The surface that the nanobody covers on its target, a SnoaL-like protein from Roseibium, takes in the N-terminal loop, parts of helices and strands, and connecting loops. It mixes hydrophobic side chains with acidic, basic and neutral polar ones.

Target sequence: MNPPGKQITNGFNGRLEKRFQAFFYDWMFGDEMSPEQVLETYFDPGFTAVIDWHSLSRAEFGSRIKRMRQEAVVQNQVFHQMMEDGDRLFSMHELSGVSLASGKPFETFAIAYFEFNDNRLLRGYLNSVTKGDARDRDIASQH

Starting nanobody: QVQLQESGGGLVQAGGSLRLSCAASGNTSSLGMMGWYRQAPGKEREFVAAIRRIGETQYADSVKGRFTISRDNAKNTVYLQMNSLKPEDTAVYYCASIFGGYWGQGTQVTVSS

Computed backbone of the complex, before any changes:
Amino acid sequence: MNPPGKQITNGFNGRLEKRFQAFFYDWMFGDEMSPEQVLETYFDPGFTAVIDWHSLSRAEFGSRIKRMRQEAVVQNQVFHQMMEDGDRLFSMHELSGVSLASGKPFETFAIAYFEFNDNRLLRGYLNSVTKGDARDRDIASQH
Amino acid sequence: QVQLQESGGGLVQAGGSLRLSCAASGNTSSLGMMGWYRQAPGKEREFVAAIRRIGETQYADSVKGRFTISRDNAKNTVYLQMNSLKPEDTAVYYCASIFGGYWGQGTQVTVSS
Repeated sequence: MNPPGKQITNGFNGRLEKRFQAFFYDWMFGDEMSPEQVLETYFDPGFTAVIDWHSLSRAEFGSRIKRMRQEAVVQNQVFHQMMEDGDRLFSMHELSGVSLASGKPFETFAIAYFEFNDNRLLRGYLNSVTKGDARDRDIASQH
Repeated sequence: QVQLQESGGGLVQAGGSLRLSCAASGNTSSLGMMGWYRQAPGKEREFVAAIRRIGETQYADSVKGRFTISRDNAKNTVYLQMNSLKPEDTAVYYCASIFGGYWGQGTQVTVSS
């Protein structure tokens, strides 16, 4: 395991692109926000998501934000592609790190579509694939 | 630039305790989440514990309940209290600035049976 990780934004600088990057940073890497503060800062009160064919309420998604911090240390996050149009955002990104349950590395690749209300996430549609220990196959897909 | 210096390693009998320290120097304003990793001979480096600036901690399952990470932000120092040590805890322990990408040089911990 070489140096600990970082967020690589690859120069995607649109308004929503930067907002989503900031969300990921504060959630995964930032030192100043609790999971509850992350949810309040970045998510509309009416937020819902569909992740790998499962519908989630805002409260259910908030629990996943908290669980991710409890179950993993994310070390690297890369935005491979991002595109925005109006209040819509597409993101193709990956993250990697260490599962705390298995002690082993994991890697997750995700394709995601979001709708924003102003600068808060309103709807999410995500699919992801995770490589690693069998216990970790869904560790970051619940994002 | 940041430099990380570990100390507190040594030889201890199984069941014993050690306390590791990691002092950071240089441009420490960029320090964020700090952690400890370990590497036994012939094995890959593995995660042990981490602590955020706000005090939230995470531990590998293999050490949970036995090890405690803490930090003193005023001194730019991170600690690892290791209790109930086992021979399988024998390793070189490395301090890391997880998001800054800095490693210490490591300190040897040897637990005899």

All structures and outcomes here come from computed predictions of the interface, with no affinity measured. Numbering is sequential along each chain, without an antibody scheme, and every swap is in the binder.

How does the starting design respond to R52K in CDR2 together with I98F in CDR3?

Prediction: The pair is disfavored by the calculation. Lysine keeps the positive charge and phenylalanine adds bulk, but neither design docks reliably, so contacts cannot explain the result. The start remains the current lead.

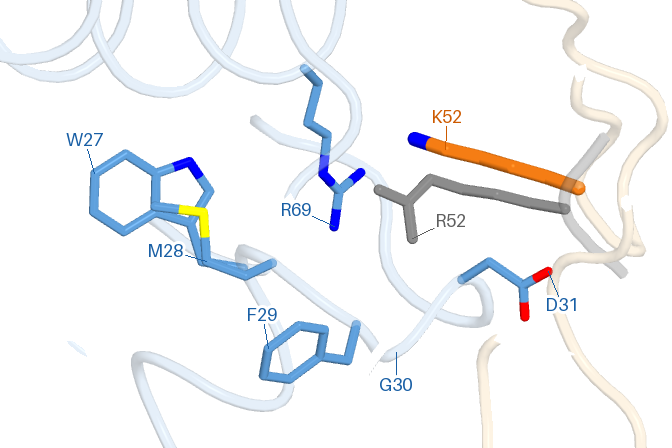
R52K with target W27, M28, G30, D31 and R69, the old side chain in gray, the new in orange and target residues in blue. Throughout, dashed lines are the polar contacts of just the one model drawn; the text counts only contacts that most of the models share.

What does R52M in CDR2 do by itself?

Prediction: It is predicted to weaken binding and is dropped. Methionine removes the charge and arginine's hydrogen-bond donors, but with both poses uncertain, no particular contact can be blamed.

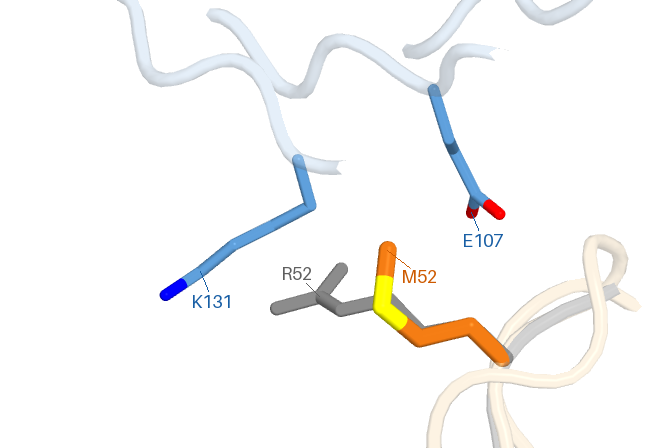
R52M with target E107 and K131, the old binder superposed on the new pose.

What follows from combining M33Y in CDR1 with Q58N in CDR2?

Prediction: The calculation strongly favors this design, which becomes the current lead. A well-defined pose now appears. Binder Y33 rests against target V73, while the shortened amide N58 hydrogen-bonds to the backbone of target R69 and lies against V73 and L100. The swaps come together, so neither earns the credit alone.

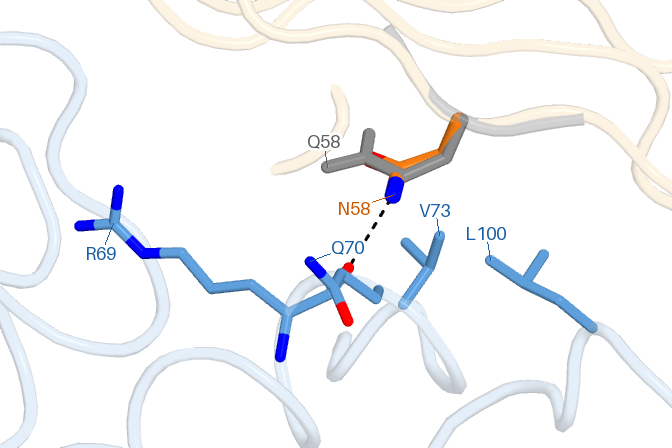
Q58N with target R69, Q70, V73 and L100.

How does F99Y in CDR3 fare?

Prediction: It is computed to be highly unfavorable, so F99 stays. The phenylalanine nestles among target G5, K6, Q7, Y25 and F29, whereas the tyrosine design cannot be placed with confidence. This partly aromatic site may lack room or a partner for the added hydroxyl.

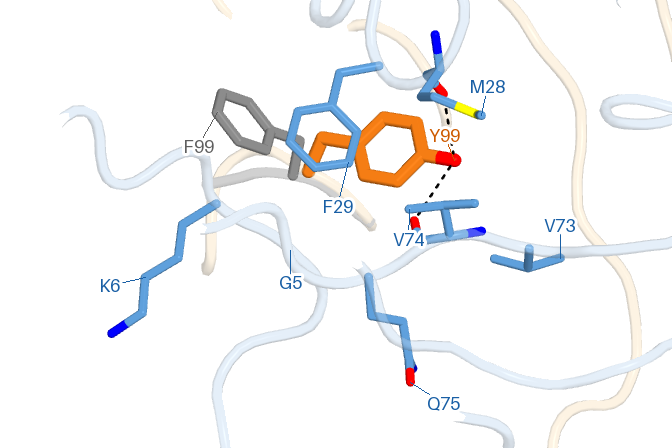
F99Y with target G5, K6, M28, F29 and Q75.

What is the effect of G32T in CDR1?

Prediction: The swap is predicted to weaken binding greatly and is not kept. Binder G32 only grazes target D31, yet threonine leaves the pose uncertain. The loop may need glycine's small size or backbone freedom.

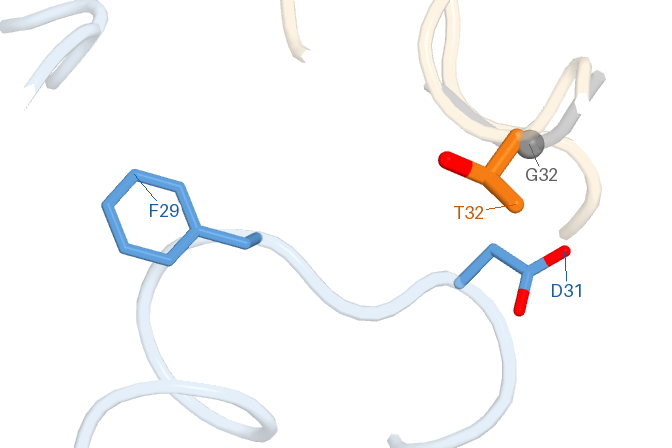
G32T with target F29 and D31.

How does R52S in CDR2 compare with the current lead?

Prediction: It is strongly disfavored by the calculation, and R52 remains. The arginine hydrogen-bonds to the backbone of target M28 and G30 and leans on D31 and R69, despite sharing R69's charge. Serine is probably too short to reach that backbone, and no dependable pose emerges.

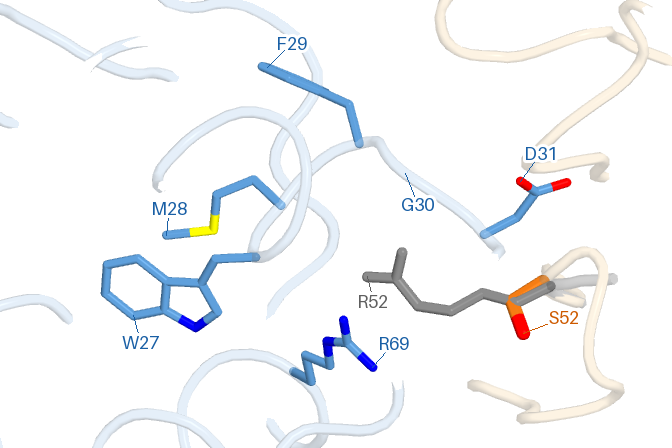
R52S superposed on the earlier design's pose, with target M28, G30, D31 and R69.

What happens with G32L in CDR1?

Prediction: Binding is predicted to weaken sharply, so the current lead stands. Replacing glycine, with its faint contact to target D31, again unsettles the docking. Polar and hydrophobic replacements both fare poorly, suggesting a problem of space or loop shape.

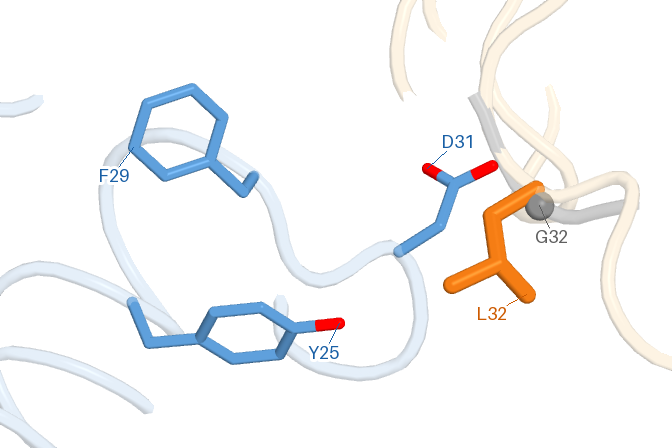
G32L with target Y25, F29 and D31.

What does G100F in CDR3 do?

Prediction: It is predicted to strengthen binding and joins the current lead. Binder G100 makes a main-chain hydrogen bond with target G5, while F100 merely brushes Y25, and binder I98 also loses its bond to G5.

The gains lie elsewhere: binder Y33 bonds backbone to backbone with target F29, framework Y37 meets target Q75, and binder R52 bonds to the backbone of target W27. The benefit may come from the interface resettling more than from the ring's own contact.

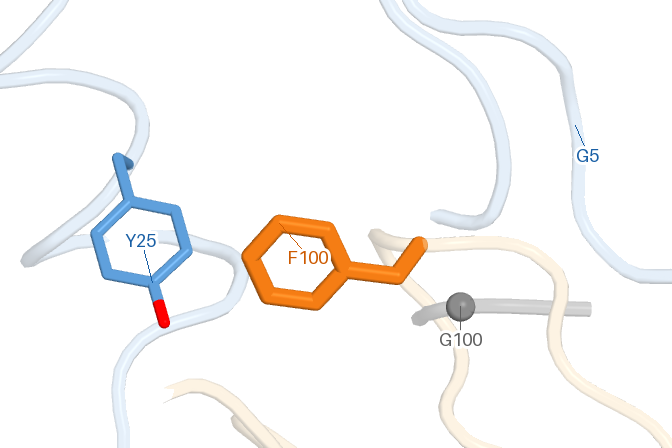
G100F with target G5 and Y25.

How does the design respond to Y33R in CDR1?

Prediction: The swap is computed to be favorable and is carried forward. Arginine keeps tyrosine's backbone bond and packing with target F29 and adds contact with V73, while binder I98 regains its backbone bond to target G5. No salt bridge appears for R33, so its long, flexible hydrocarbon stem may be what suits this hydrophobic patch.

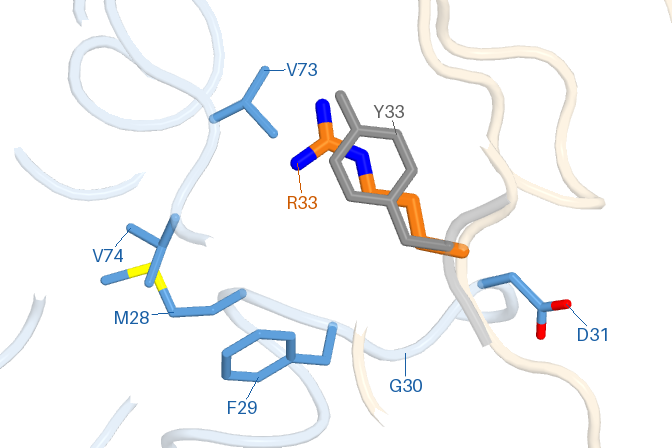
Y33R with target M28, F29, V73 and V74.

What comes of I54L in CDR2?

Prediction: The calculation strongly disfavors it, so I54 is retained. Isoleucine bonds through its backbone to that of target D31 and lies along target E32, M33 and S34. Leucine keeps only the E32 contact. Binder R53 also loses its backbone bond to target D31, and binder R33 its packing against target F29. Since the side chains are isomers, branching near the backbone probably matters for the fit.

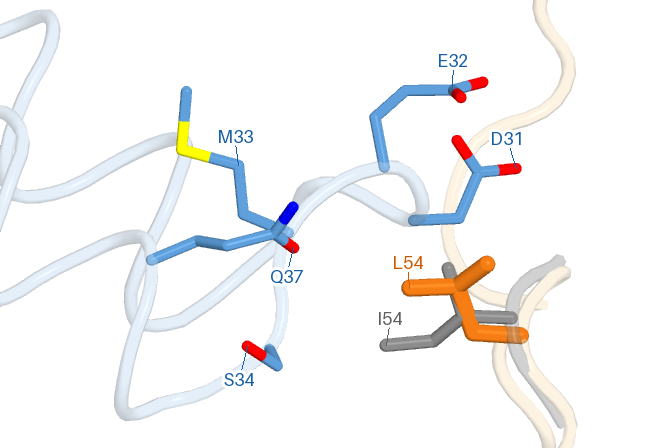
I54L with target D31, E32, M33 and S34.

And what about I54W at the same position?

Prediction: This design is computed to be very unfavorable and is set aside. Isoleucine's fit along the target loop from D31 to S34 gives way to an uncertain pose. The large ring may be another mismatch in shape.

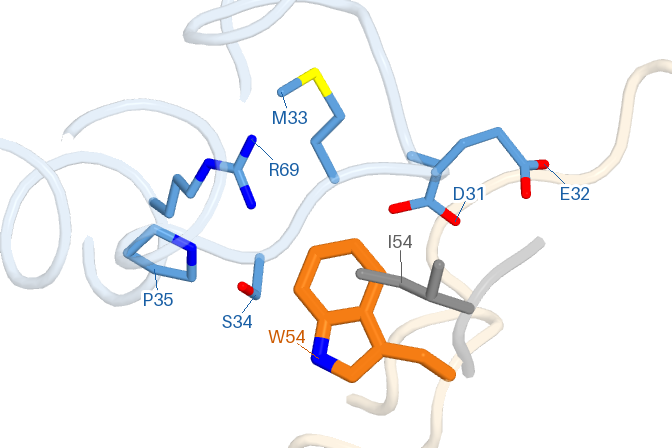
I54W with target D31 through P35 and R69.

How does N58Q in CDR2 fare?

Prediction: Restoring glutamine is predicted to weaken binding, so N58 stays. Q58 keeps the contacts with target R69, V73 and L100 and adds a hydrogen bond to the backbone of A72. Meanwhile binder R33 trades its packing against target F29 and V73 for bonds to the backbone of M28 and V74. That packing may be worth more than the added hydrogen bonds.

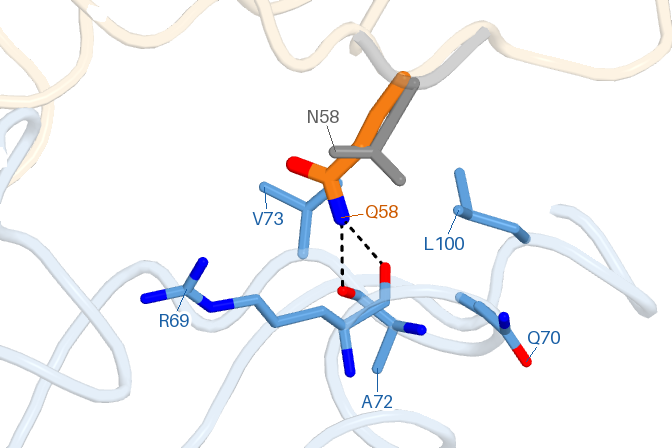
N58Q with target R69, A72, V73 and L100.

What is the effect of G101P in CDR3?

Prediction: It is heavily disfavored by the calculation and is discarded. Binder G101 makes only glancing contact with target P4 and G5, but the proline design has no reliable placement. Proline restricts the backbone and removes its amide hydrogen, which could distort CDR3.

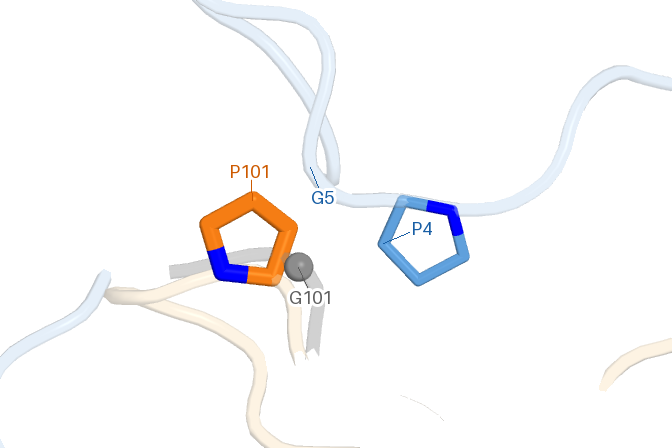
G101P superposed on the earlier design's pose, with target P4 and G5.

What happens with R52H in CDR2?

Prediction: Histidine is predicted to weaken binding greatly, leaving the current lead unchanged. Binder R52 bonds to the backbone of target W27 and G30 and rests on D31 and R69, whereas H52 yields no trustworthy pose. Like serine, histidine probably lacks the reach and donors to replace arginine.

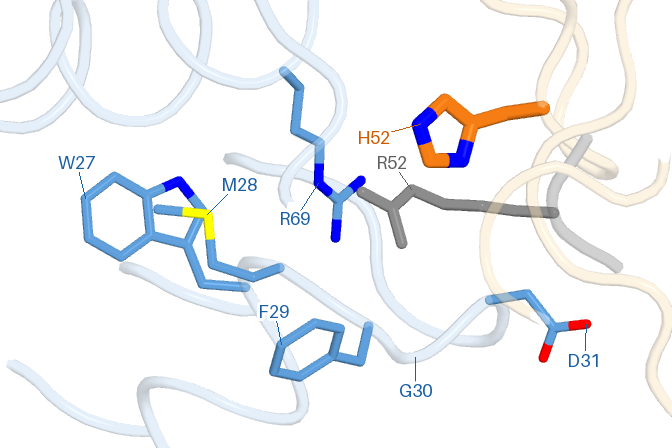
R52H with target W27, G30, D31 and R69.

What follows from pairing R33Y in CDR1 with E56S in CDR2?

Prediction: Together they are computed to be highly unfavorable, and neither is kept. Binder Y33 still touches target F29 and V73 but lacks the backbone bond to F29, and S56 gives up glutamate's salt bridge to target R69. Binder R52 loses its bond to target W27, and binder R53 its backbone bond and salt bridge with target D31. Tyrosine already trails arginine at position 33, and losing the acid plausibly adds to the cost, but E56S is never tested alone.

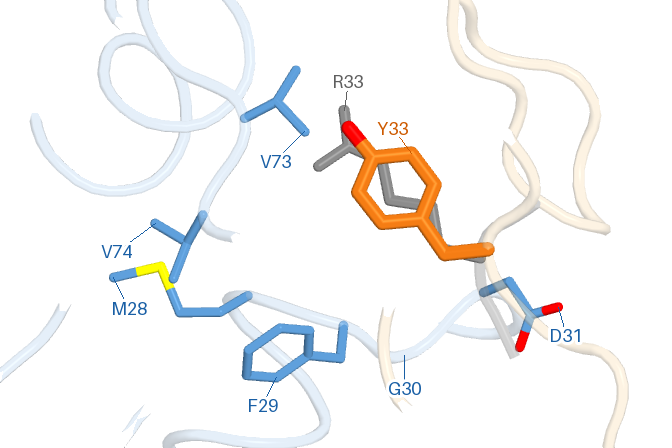
R33Y with target F29, D31, V73 and V74.

The best design overall carries M33R, Q58N and G100F. The calculation strongly favors it over the start and models its interface with confidence.

Final sequence: QVQLQESGGGLVQAGGSLRLSCAASGNTSSLGRMGWYRQAPGKEREFVAAIRRIGETNYADSVKGRFTISRDNAKNTVYLQMNSLKPEDTAVYYCASIFFGYWGQGTQVTVSS

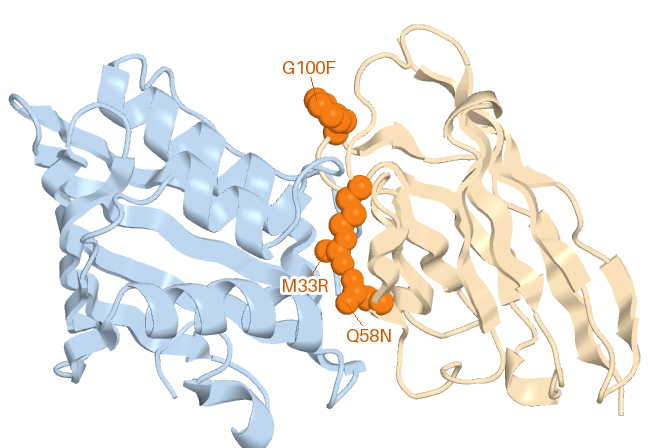
The whole final complex, with the target pale blue, the binder pale orange and side chains that differ from the start as orange spheres.

Against this target, the predictions favor a binder that bonds to exposed backbone and matches local charge. In CDR2 they prefer the long hydrogen-bond donor R52, the branched I54 and the short amide N58. Binder R53 and framework R71 pair with target D31, R53 also with target E32, and binder E56 with target R69, though none of these salt bridges is tested in isolation.

The predictions also favor covering the hydrophobic surface, with binder R33 across target F29 and V73, and binder F99 against target Y25 and F29. Binder F100 seems to help indirectly. In the model, binder F47 covers target V73, V98 and L100, while binder Y37, I98 and W103 gather around target P4. The changes to avoid, by these calculations, are shortening binder R52, reshaping I54, lengthening N58, adding a hydroxyl to F99, enlarging G32 and placing proline at G101.